Designing a minibinder against a STAS/SEC14 domain protein

The target was a STAS/SEC14 domain-containing protein from Hymenobacter, with this sequence: MHRIQLQHIGSMCDAHGNRLVELYYAPTRELLHVEWFGNITGREVIYVAQEFLKVQKQLNISVLLNDKSHATGDWTESMEWLEFDWLPQVLLEGLRAVAYVFSPDAGTHYASRDFSERVARHIPIRLFYDVPSASKWLNSQVRFNPNTGHGFAAQA

The starting design was an 85-residue helical minibinder: DDDDDDDDDEEKEELIKELREEFARIFARAKKEREKLREFRRRRKENGDDDEDSDEVEKEYERRVQRLLEMLLDILALVREVREQ

The site on the target was mostly helical. It ran from acidic E80, E83 and D85, grouped around F84, across a hydrophobic patch of L87, P88, L91 and L92, to E93 and a short loop, with R118 and H122 alongside. All structures and binding effects described here were predicted by a model and are not experimental findings.

The first mutant carried R34Y, in the binder's first helix, where arginine had rested against target F84 and formed a salt bridge with D85. The replacement was predicted to impair binding and was dropped. No reliable binding position emerged, leaving the cause unclear, although tyrosine could not have kept the charge pairing.

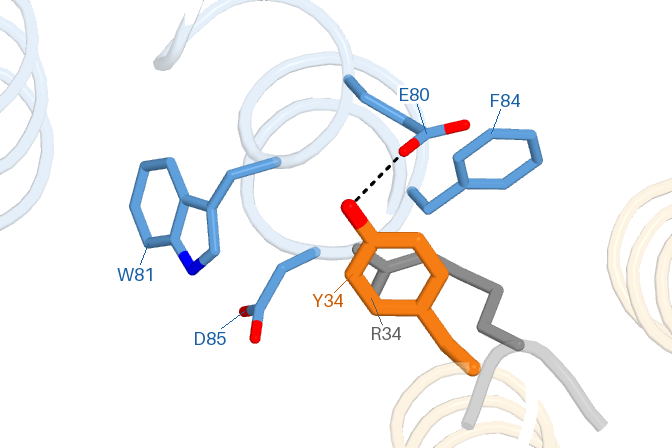
R34Y near target E80, W81, F84 and D85, with the old side chain gray, the new one orange and target residues blue. These views use one predicted model apiece and draw its polar contacts as dashes; the discussion ignores those that don't recur across predictions.

Q66R changed a second-helix glutamine that only grazed target F84. This mutant was predicted to bind better and became the parent sequence, the basis for further replacements. The arginine formed a salt bridge with target E83, which apparently outweighed the nearby positive charge of target R118.

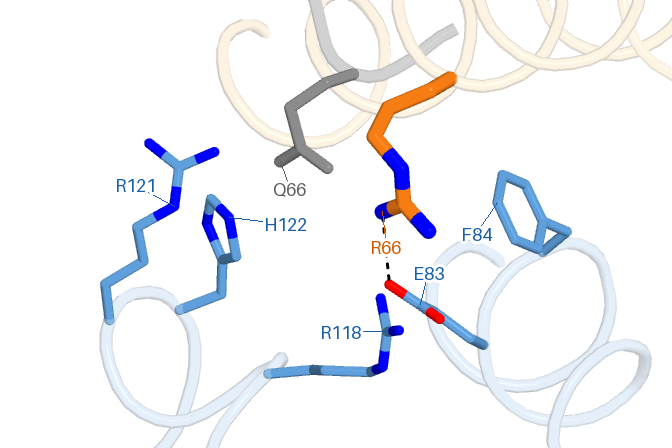
Q66R with target E83, F84, R118, R121 and H122.

K31R/R34D/L69V altered two binder residues paired with target D85, K31 and R34, plus a leucine lying against target E83, F84 and P88. The result was a large predicted loss, and the parent sequence stood. The mutant could not be placed reliably. Aspartate may have repelled the acidic patch, but its effect was not isolated.

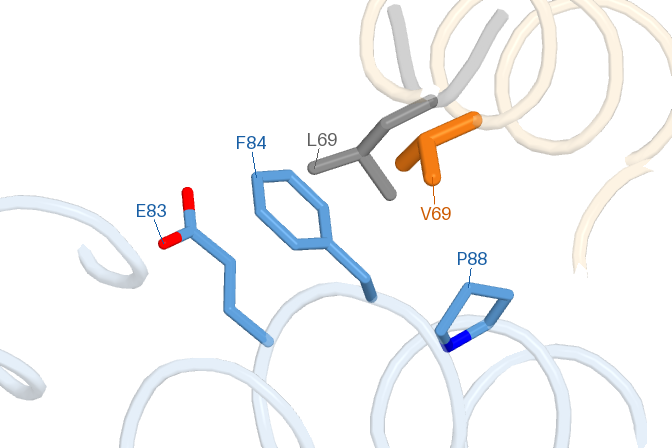
L69V with target E83, F84 and P88.

A30Q replaced a first-helix alanine that had no consistent contact with the target. It was predicted to improve binding and joined Q66R in the parent sequence. Glutamine reached target F84, suggesting that the longer side chain covered aromatic surface that alanine had left open.

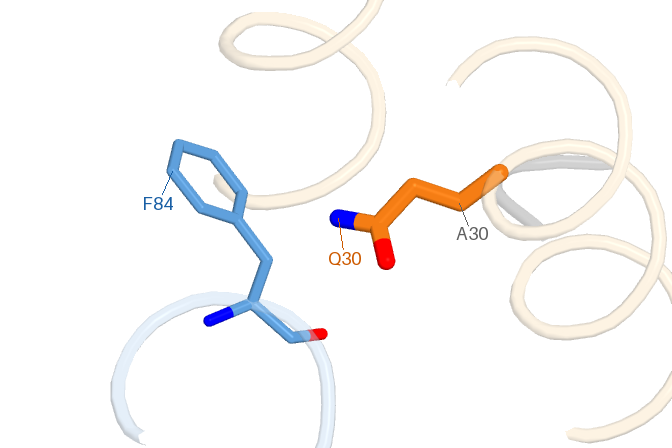
A30Q with target F84.

F27P/L69F/L72R involved both helices. Binder F27 had touched target D85 and Q89, while both leucines met target P88 and the one at 69 also met F84. This mutant was expected to be a much weaker binder and was discarded. It gave no dependable complex. Proline tends to break helices, and arginine is costly to bury against a nonpolar surface, so either could have contributed.

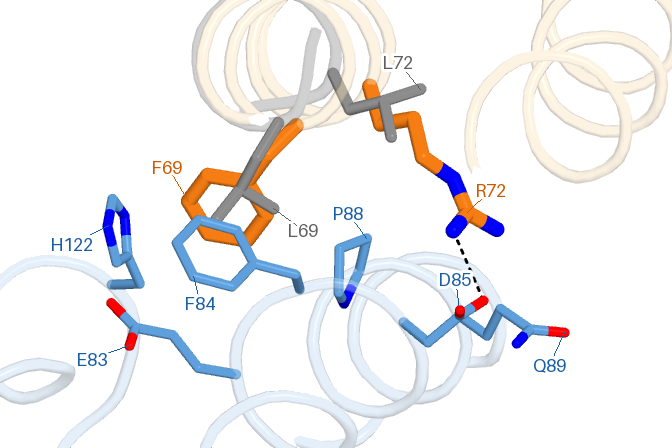
L69F and L72R with target E83, F84, D85, P88, Q89 and H122.

K31L/R41M replaced a lysine that by now only brushed target D85 and an arginine paired with target E80. Predicted binding was far worse, so neither replacement was kept. The binder's position became uncertain, plausibly because it had lost two positive charges facing an acidic surface.

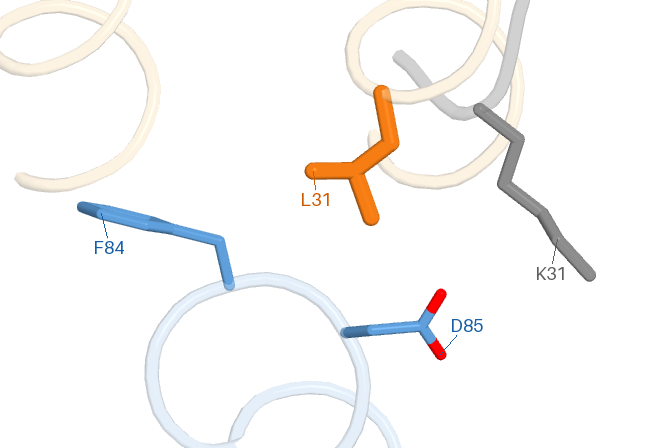
K31L with target F84 and D85.

E70H changed a second-helix glutamate in marginal contact with target H122. Binding was predicted to stay about the same, and the parent sequence was retained. Histidine made similarly little contact with that residue, which probably explained the indifference.

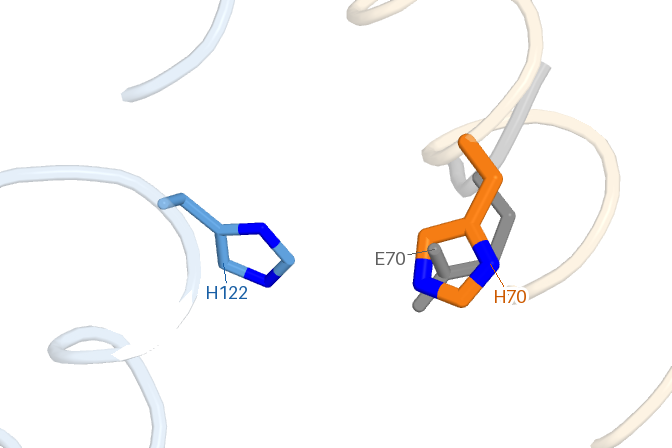
E70H with target H122.

In K31R/L73M, the outgoing lysine skimmed target D85 and the leucine leaned on target H122. The pair brought a predicted gain and entered the parent sequence. Binder R31 formed a salt bridge with target D85, while M73 kept the histidine contact and extended to target L87, P88 and L91. Both charge pairing and methionine's flexible reach into the hydrophobic patch could have helped.

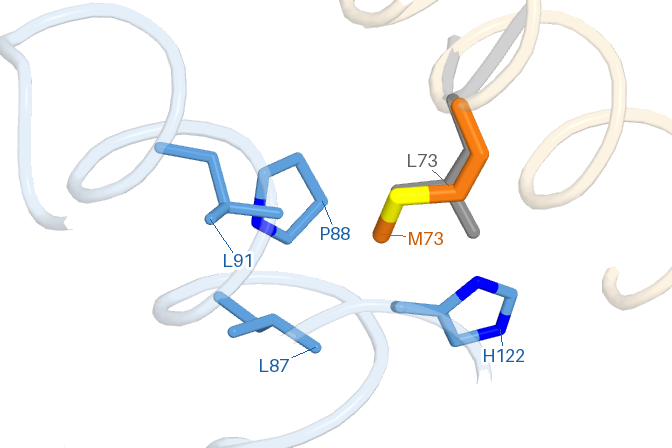
L73M with target L87, P88, L91 and H122.

F23M/R34Y/L76A combined replacements across the site. Binder F23 and L76 had covered target P88 and L92, the leucine also reaching L91, while binder R34 met target F84 and D85. The mutant was predicted to bind far worse and was set aside. Methionine contacted target L91 and L92, tyrosine lay against F84 and D85, and alanine scarcely reached L91. The binder shifted, gaining some contacts but pulling its R20 away from target L92 and E93. Reduced hydrophobic bulk may have unsettled the fit.

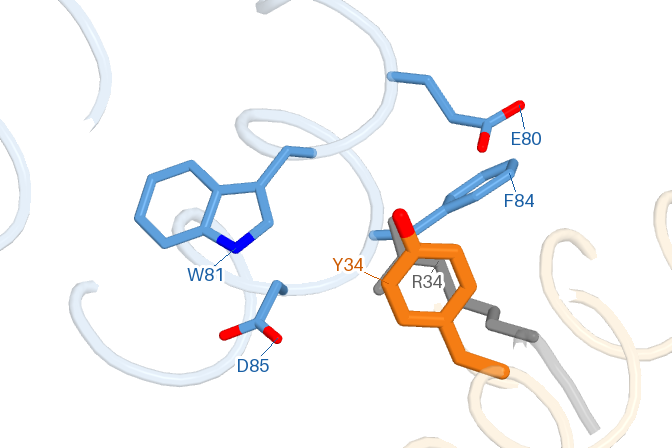
R34Y with target E80, W81, F84 and D85.

R31Q/L69V/E70L replaced an arginine paired with target D85, a leucine against target E83 and F84, and a glutamate now paired with target R121. A predicted loss followed, leaving the parent sequence unchanged. Glutamine hydrogen-bonded to target D85, valine kept only F84, and the new leucine found no lasting partner. Binder R34 picked up target E80, but binder R41 and R66 lost their salt bridges. Weaker charge pairing overall was a likely cause.

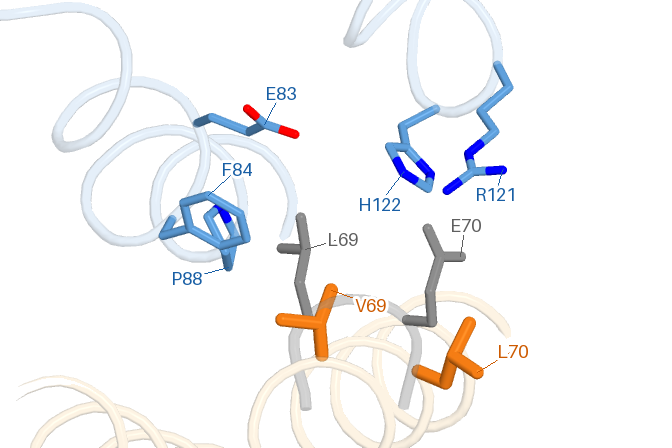
L69V and E70L with target E83, F84, P88, R121 and H122.

R34F returned to the arginine that met target F84 and D85. It left predicted binding essentially unchanged and was not adopted. Phenylalanine settled against target E80, W81 and F84, perhaps making up for the salt bridge with broader packing. The contacts did not explain why tyrosine had fared worse, though that replacement was made in different backgrounds.

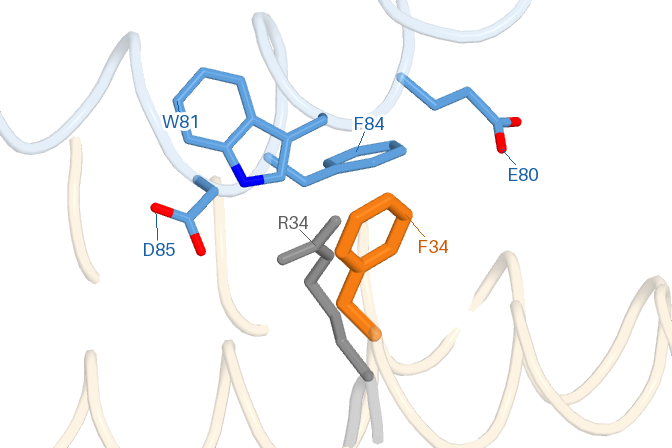
R34F with target E80, W81, F84 and D85.

R31E/L69R/R83L changed the binder's R31, paired with target D85, its L69, against target E83 and F84, and its R83, at the fringe of target L92. The combination was predicted to impair binding severely and was rejected. No trustworthy arrangement was found. Glutamate facing an aspartate and a charge inserted into a packed position were both plausible causes.

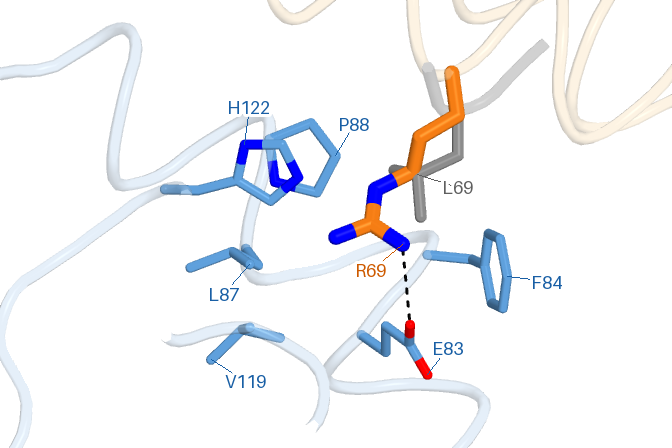
L69R with target E83, F84, L87, P88, V119 and H122.

R80H, late in the binder's second helix, replaced an arginine that hardly reached target H122. Neither a gain nor a loss was predicted, and arginine stayed. Histidine made only glancing contact with target R96, apparently trading one minor interaction for another.

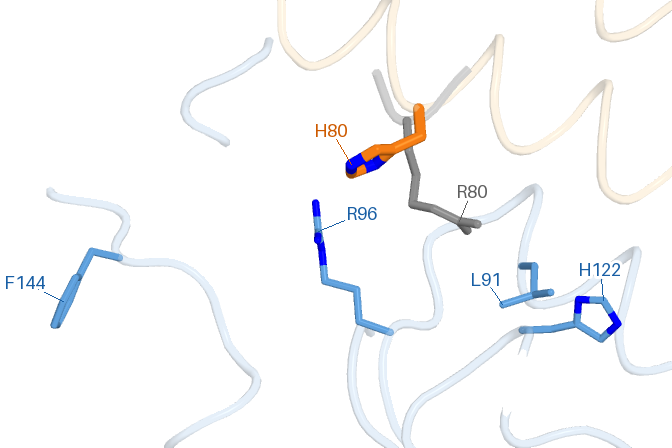
R80H with target L91, R96, H122 and F144.

R83W changed the binder arginine at the edge of target L92. This mutant was expected to bind about as well as the parent sequence and was not carried forward. Tryptophan found no stable contact, so its large ring seemed to go unused.

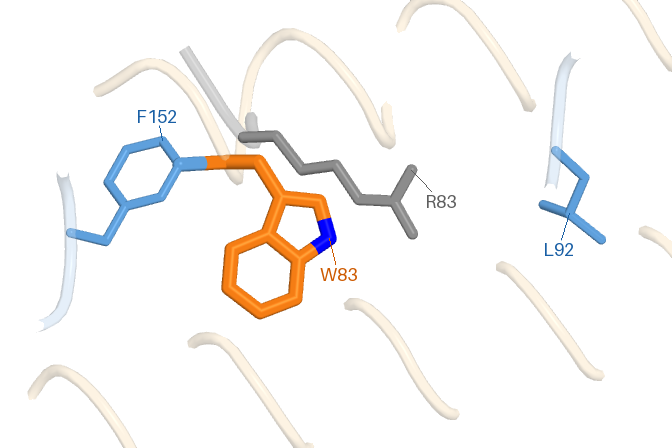
R83W with target L92 and F152.

F27L/L69H/L76V replaced a phenylalanine against target D85 and Q89, a leucine against E83 and F84, and another leucine against P88, L91 and L92. The mutant was expected to be a stronger binder and became the parent sequence. The new leucine kept both partners, histidine added target P88, and valine retained L91 and L92. Binder R34 lost its salt bridge, but binder F23 reached target Q89, binder V79 met target L92, and binder R80 hydrogen-bonded to the backbone of target L95. Smaller side chains may have allowed a closer fit, though no single replacement could be credited.

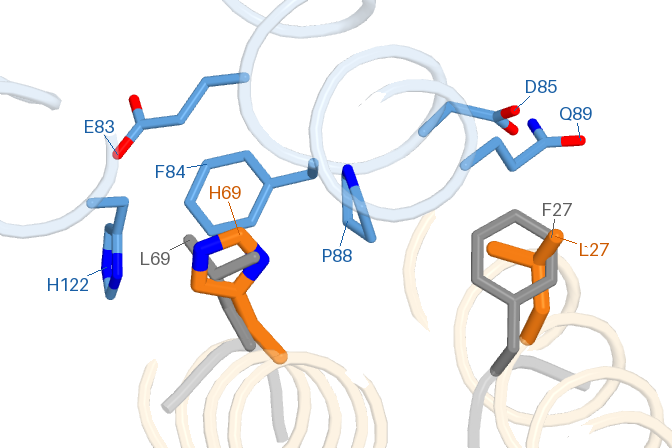
L69H and F27L with target E83, F84, D85, P88, Q89 and H122.

That mutant was the best design overall. It carried F27L/A30Q/K31R/Q66R/L69H/L73M/L76V and was predicted to bind far better than the start, with a confidently modelled interface. Its sequence was: DDDDDDDDDEEKEELIKELREEFARILARQRKEREKLREFRRRRKENGDDDEDSDEVEKEYERRVRRLHEMLMDIVALVREVREQ

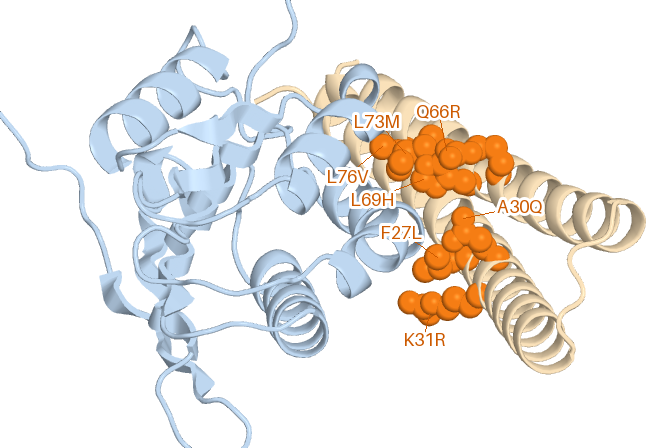
The final complex, with the target pale blue, the binder pale orange and side chains that differ from the start as orange spheres.

Against this target, the predictions favored positive charge facing the acidic patch, with binder arginines at 31, 41 and 66 pairing with target D85, E80 and E83, respectively. They also favored surrounding target F84 with binder Q30, V65, H69 and either arginine or phenylalanine at 34. The hydrophobic patch suited nonpolar side chains, namely binder F23, L72, M73, V76 and V79, with L27 alongside and R20 pairing with target E93 at the rim.

The predictions disfavored tyrosine at binder position 34, as well as combinations that removed or reversed positive charges near the acidic patch, put proline in the first helix, placed arginine at 69 or 72, or cut position 76 down to alanine. The single replacements tried at the peripheral binder positions 70, 80 and 83 offered no predicted advantage.